# Minibinder design against a mycobacterial tRNA-specific adenosine deaminase

The target is tRNA-specific adenosine deaminase from Mycobacteriaceae.

Target sequence: MPSPPRPVTSVADMLDVAYAEARKGLSEGGIPIGAALFSAGGTLLGSGHNRRVQDDDPSVHAETDAFRNAGRQRDYRSTVMVTTLSPCWYCSGLVRQFNIGAVIVGESRTFTGGHEWLAEHGVEVTVLDDDRCVSMMTEFIDAEPDLWNEDIGR

Starting binder: QPVNLAPMSERQLEGQAKLQPFIVRAFRAKGATEAELIDLVFRLNFGVKTEEEAEEVLREEDPSAVERVRRHAARLRREARRRGELPQ

Predicted starting complex, target first:
Amino acid sequence: MPSPPRPVTSVADMLDVAYAEARKGLSEGGIPIGAALFSAGGTLLGSGHNRRVQDDDPSVHAETDAFRNAGRQRDYRSTVMVTTLSPCWYCSGLVRQFNIGAVIVGESRTFTGGHEWLAEHGVEVTVLDDDRCVSMMTEFIDAEPDLWNEDIGR
Amino acid sequence: QPVNLAPMSERQLEGQAKLQPFIVRAFRAKGATEAELIDLVFRLNFGVKTEEEAEEVLREEDPSAVERVRRHAARLRREARRRGELPQ
């Protein structure tokens, strides 16, 4: 039985959670990409950040980290994935595989992945073009271009 | 409780408006009653945007609900004024 949670979490609040994860990843020496999975009612289910450097594991993207940290959900259709950067094709596939119903993208200027493909296939996609997310990623790419290129297969 | 949008940028407000129909559909799919959906729409709109935007959210899902939305909004405003949460 659904019940509205006491606050409906705004897109700004959702993005703040993902952004804080990205900042934490950066402070650990990693790529500053963060994500979080929320219920439609605004409950935070799990959050995470890119852990390529921290875990020596290029398969741990912000979205996959948030997804696993949310634990097993019975149904993802009414969940929202927020990420600071457009999800790559790998993570876009995660969204589609589990029918995550909506994706909020902090920015797609420093990298454009699969969010248009997601929108074409019934996922509710919103791109915020958030200046903090753009600046954080731009500064990282300028400082660590080889690390970034490694994460995008270049 | 209404979503407080006062600190949101224009892009965030646009994104919030786009997300609200998804939230409504998700609650409906999980078995929310009509009364619960109307309350949800007004909580989202009372703190977020105008009644016209609430009506737009419901247009595709239940066009007959537009007048109910208007009546519900009026009721909630009267209740909020009685509690001192809105100006007279």

All structures here are computed, and every verdict on binding comes from a prediction, not a measurement.

## Helices 1 and 2

In step 1, the binder mutation I23N gives a model that appears to bind more weakly than the incumbent (the best design so far). I23, on helix 1, only grazes target A40, yet the variant has no reliable placement on the target. Asparagine is polar and a poorer helix former, so it may unsettle this face of the helix.

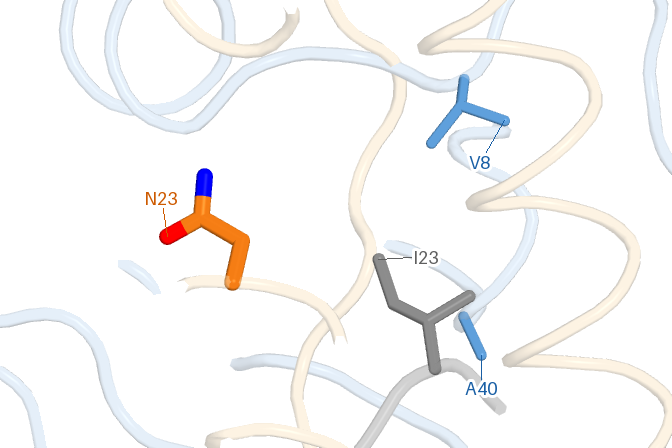
I23N overlaid on the incumbent's pose near target V8 and A40, with the old side chain gray, the new one orange and target residues blue. Dashes in these pictures mark polar contacts in a single prediction; the description keeps to bonds found in a majority of the models.

Step 2, R11E, is predicted to bind less tightly than the incumbent. R11, on helix 1, lies against target L128 and forms a salt bridge with target D129. Glutamate would bring like charges together, which plausibly explains why no dependable complex emerges.

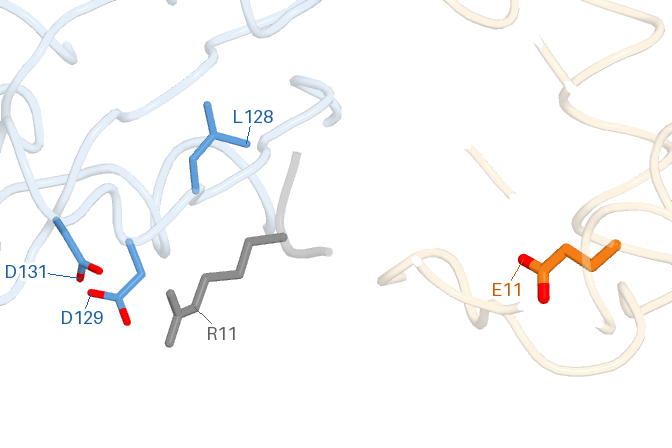
R11E overlaid on the incumbent's pose, with target L128, D129 and D131.

Carrying R43F in step 3, the binder is expected to be weaker. R43, on helix 2, rests against target P4. Aromatic rings often stack well on proline, but here the binding mode becomes uncertain, perhaps because this spot suits a flexible, charged side chain. The starting design remains the incumbent.

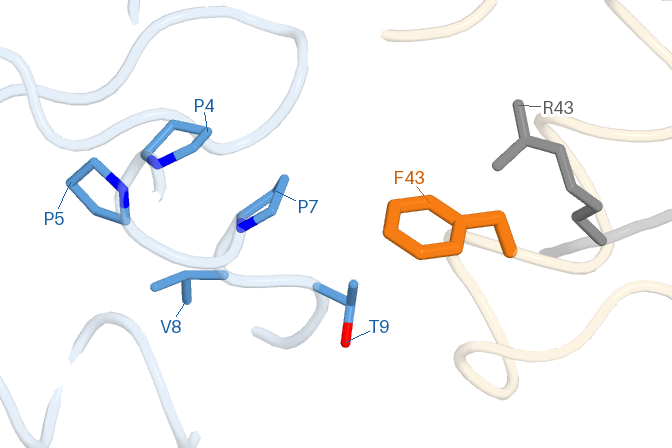
R43F with target P4, P5, P7, V8 and T9.

In step 4, K30I is expected to improve binding greatly. K30, on helix 1, just brushes target S78, and I30 makes no lasting contact with the target, so direct contacts do not explain the gain. Trading a charged, flexible side chain for a compact hydrophobic one may help indirectly, through how the helix sits. K30I is carried forward.

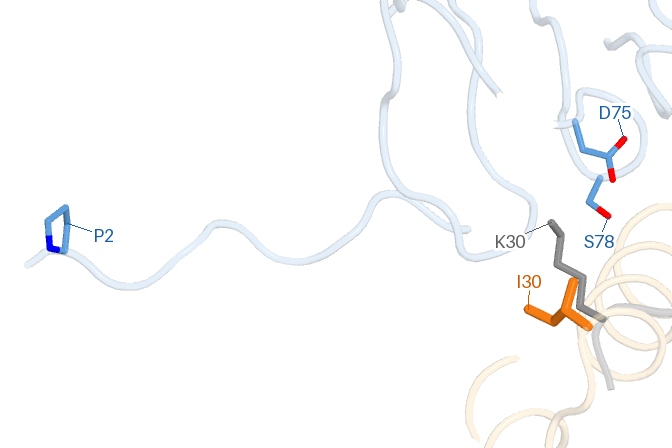
K30I with target P2, D75 and S78.

## The N-terminal loop and helix 2

Modelled with the target, the V3S variant of step 5 seems a much weaker binder. V3, in the binder's N-terminal loop, lies against target T9 in the incumbent. Serine offers less nonpolar surface to meet the threonine methyl group, a possible reason why the variant finds no clear position.

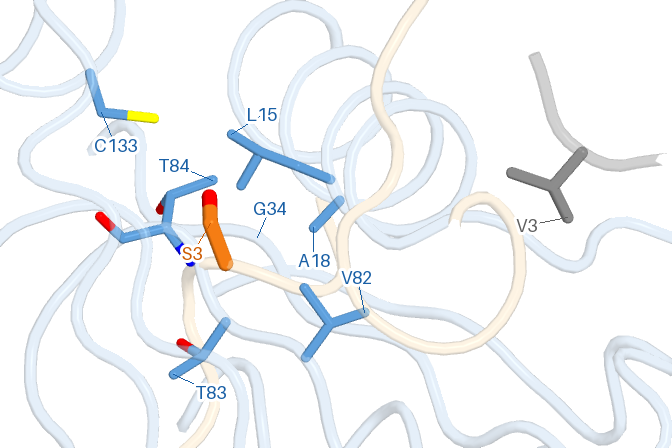
V3S overlaid on the incumbent's pose, with target residues including L15, A18 and V82.

Step 6, L44F, is predicted to bind far less tightly. L44, on helix 2, has no consistent target contact at this stage, and the variant cannot be placed with confidence. No lost contact accounts for this, though the larger ring might disturb the binder's own packing.

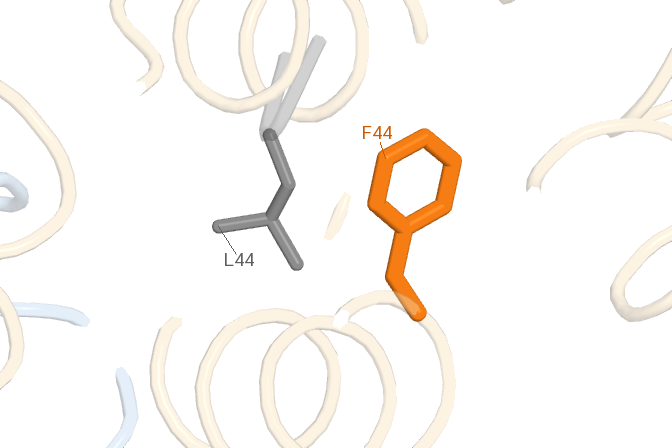
L44F overlaid on the incumbent's pose, with no target residue near enough to draw.

## Helix 1 beside target A40, G41 and S78

With A26N in step 7, the binder is expected to be much weaker. A26, on helix 1, sits against target S78. N26 keeps that contact, adds hydrogen bonds to the S78 side chain and backbone, and reaches target A40, but the whole binder shifts.

Binder M8 and Q12 gain contact with target A12, and binder Q16 with target V11. Meanwhile binder K18 leaves target E124, and binder L19 leaves target V11 and M14. The new hydrogen bonds apparently do not repay the lost hydrophobic packing.

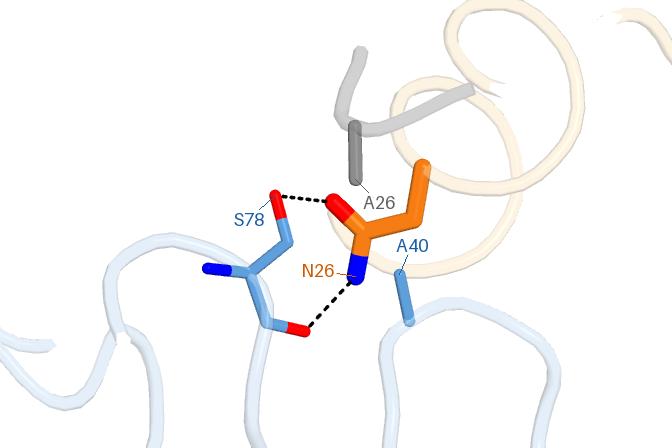
A26N with target A40 and S78.

In step 8, F27L is expected to improve binding. Both side chains at this helix 1 position lie against target G41, and the contact between binder I23 and target A40 drops away. Glycine leaves its backbone exposed, and leucine may fit that surface more easily than a rigid ring. F27L joins K30I in the incumbent.

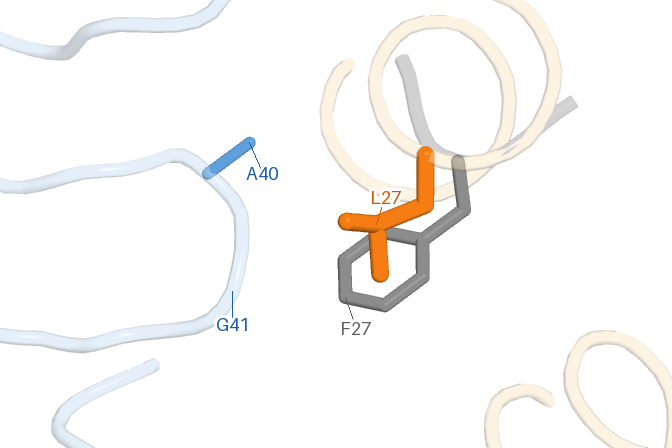
F27L with target A40 and G41.

The I23V variant of step 9 looks like a much weaker binder in the model. I23 now touches target T9, whereas the shorter valine holds no regular target contact. Farther along helix 1, Q12, Q16 and K18 lose their contacts with target V11, S10 and E124, respectively. Together with step 1, this suggests that isoleucine's full nonpolar reach helps seat the helix.

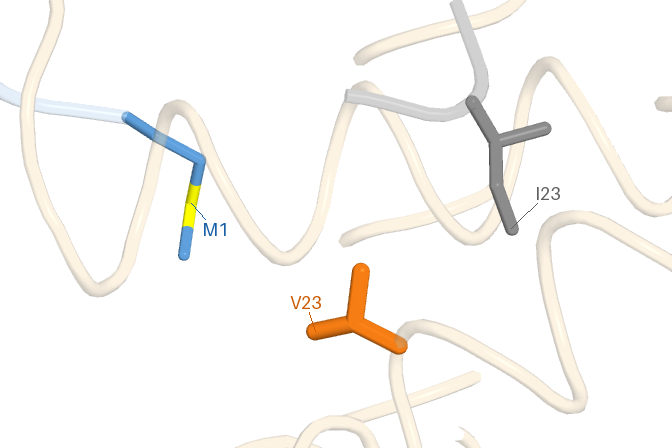
I23V near target M1, with the incumbent overlaid on the variant's pose.

## Helix 3 and the surface around target S10

Step 10, E52A, is predicted to bind far less tightly than the incumbent. E52 lies on helix 3 without a persistent target contact, yet the alanine variant has no trustworthy pose. The interface offers no explanation, so any role for this glutamate in the binder's fold or charge balance is conjecture.

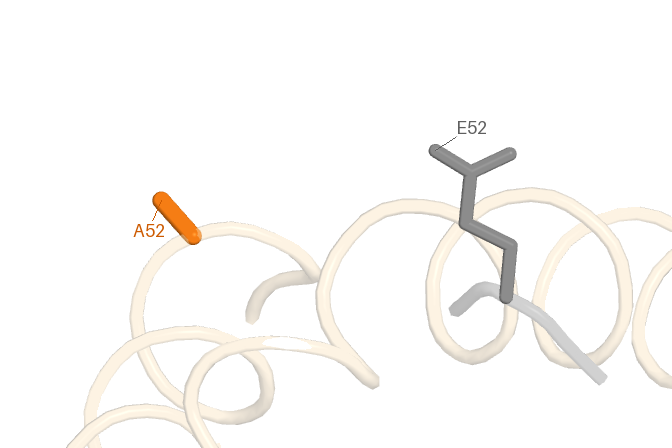
E52A overlaid on the incumbent's pose, with no target residue within drawing range.

Carrying M8L in step 11, the binder is expected to be much weaker. M8, in the N-terminal loop, only skims target S10, but with leucine the docking becomes uncertain. So light a contact explains little, though the loop may need methionine's unbranched, flexible chain.

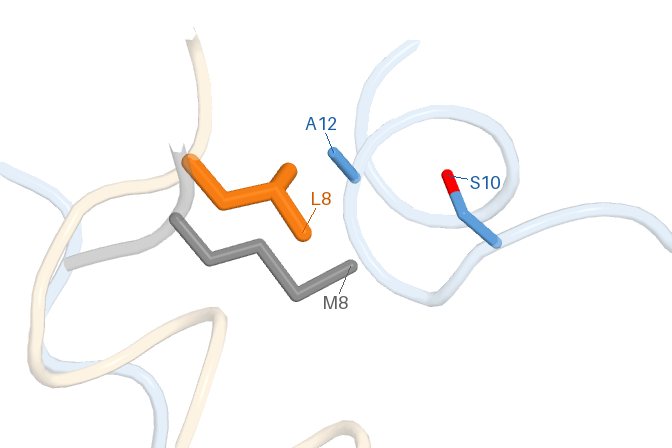
M8L with target S10 and A12.

In step 12, Q16F is expected to weaken binding sharply. Q16, on helix 1, hydrogen bonds to the backbone of target T9 and V11 and nestles against target S10 and V11. Phenylalanine cannot make those bonds and would cover polar backbone groups without satisfying them, which likely explains the lack of a credible pose.

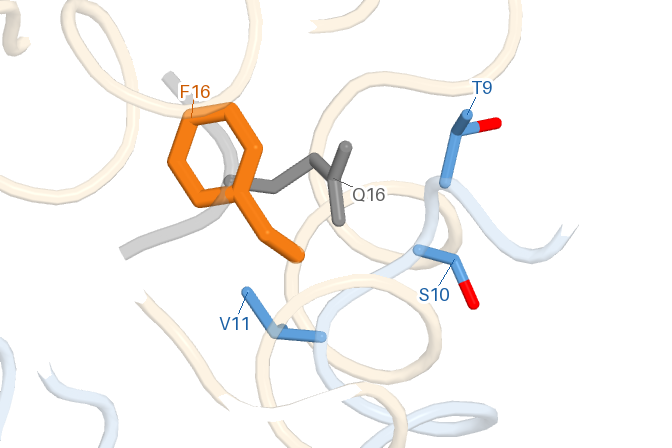
Q16F overlaid on the incumbent's pose, with target T9, S10 and V11.

## Contacts near target S78, S10 and T9

Step 13 repeats A26N, now alongside L27, and the modelled variant again seems a much weaker binder. A26 still rests on target S78, and this time the asparagine variant has no well-defined placement. The smaller neighbor at binder position 27 apparently does not make room for it.

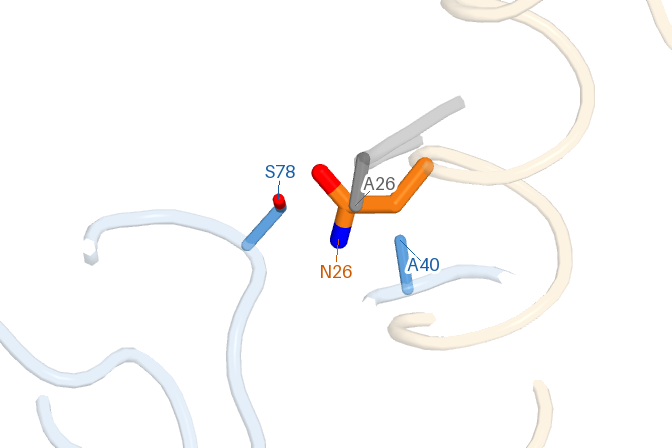
A26N with target A40 and S78.

Step 14, M8F, is predicted to bind far less tightly. A ring replaces the methionine that grazes target S10, and no convincing complex results. Since leucine fares similarly, hydrophobicity alone seems insufficient here, and shape or flexibility may matter more.

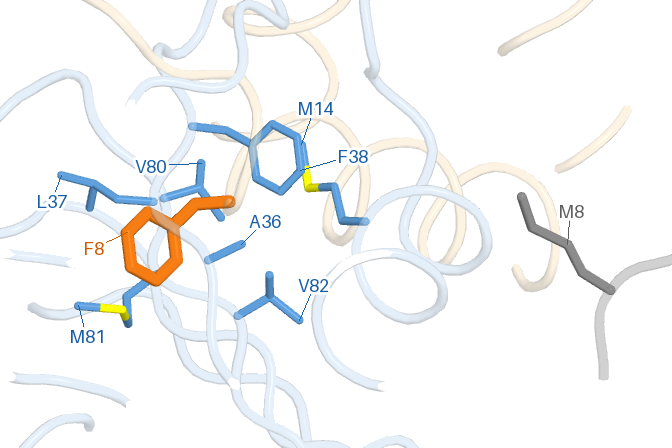
M8F overlaid on the incumbent's pose, with target residues including M14, F38 and V80.

With A26L in step 15, the binder is expected to be much weaker. Leucine replaces the methyl group that meets target S78, and the binding mode is left unresolved. Polar and nonpolar replacements of similar size both lose, which points to limited space.

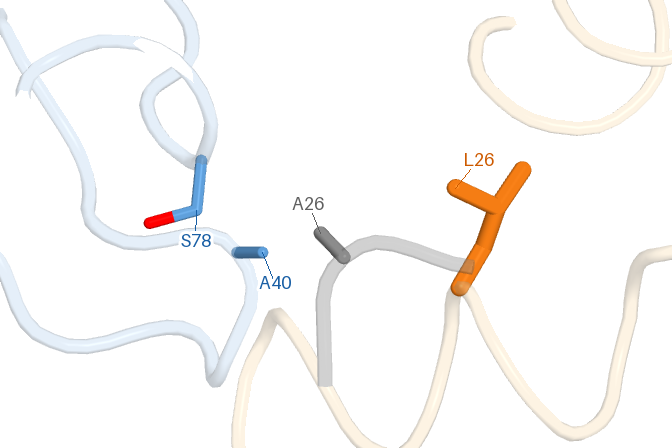
A26L overlaid on the incumbent's pose, with target A40 and S78.

In step 16, V3A is expected to weaken binding greatly. It trims away the branches of the valine that touches target T9, and the variant has no secure position. Alanine loses as serine does, so the likelier cause in both cases is missing nonpolar bulk.

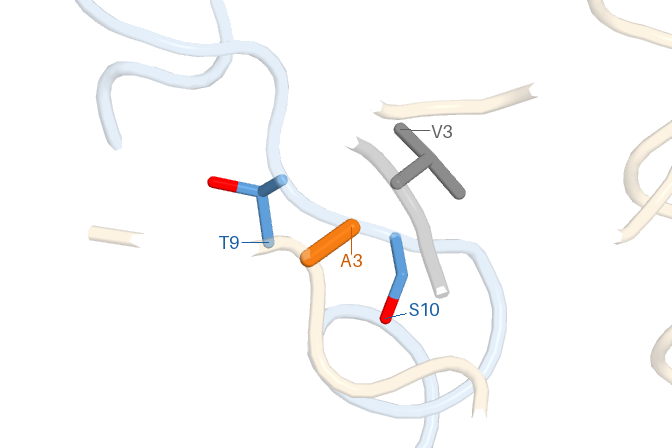
V3A with target T9 and S10.

The modelled L44I variant of step 17 seems a much weaker binder. In this incumbent L44 reaches target T9, while the isoleucine variant cannot be docked reliably. Isoleucine has the same size but branches nearer the backbone. With step 6, this suggests that leucine's particular shape matters, whether against the target or within the binder.

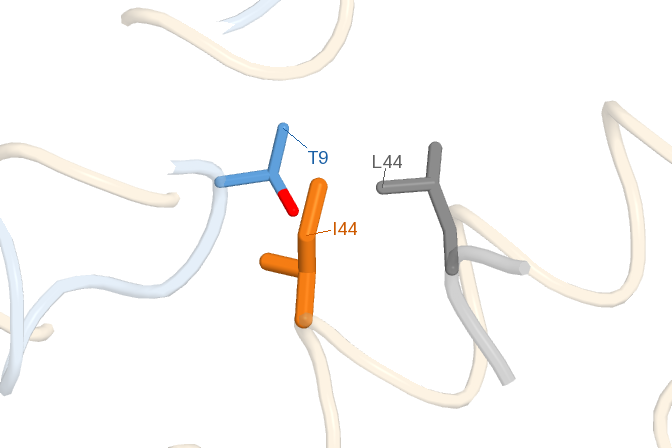
L44I overlaid on the incumbent's pose, with target T9.

## What the target wants from a binder

The best design overall is F27L/K30I. It is predicted to bind far better than the starting design, and its interface is modelled with confidence.

Final binder: QPVNLAPMSERQLEGQAKLQPFIVRALRAIGATEAELIDLVFRLNFGVKTEEEAEEVLREEDPSAVERVRRHAARLRREARRRGELPQ

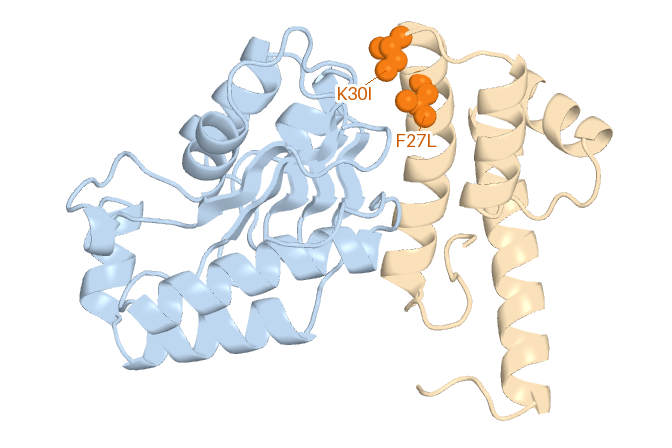
The whole final complex, with the target pale blue, the binder pale orange and the F27L/K30I side chains as orange spheres.

The predictions favor a binder that lays helix 1 across the target, with nonpolar side chains at its center. Binder L19 meets target V11 and M14, and binder F22 covers target S78, V80, G101 and A102. Neither position is mutated here, so their importance is inferred from contacts. Beside them, the models prefer a small alanine at 26 against target S78, leucine over phenylalanine at 27 against target G41, and isoleucine over lysine at 30, despite its lack of direct contact.

Around target T9, the predictions favor the aliphatic binder residues V3, I23 and L44. They also favor polar side chains matched to specific partners: binder Q16 for the backbone of target T9 and V11, and the positive binder R11 for target D129. Binder Q12 and K18 add contacts with target V11 and E124.

The predictions argue against enlarging binder position 26, shrinking 3 or 23, reshaping 44, reversing the charge at 11, or putting a ring at 16 or 43. They also favor keeping binder M8 and E52, although these make little or no target contact. Extra hydrogen bonds appear to be a poor trade when they move helix 1 off its hydrophobic partners.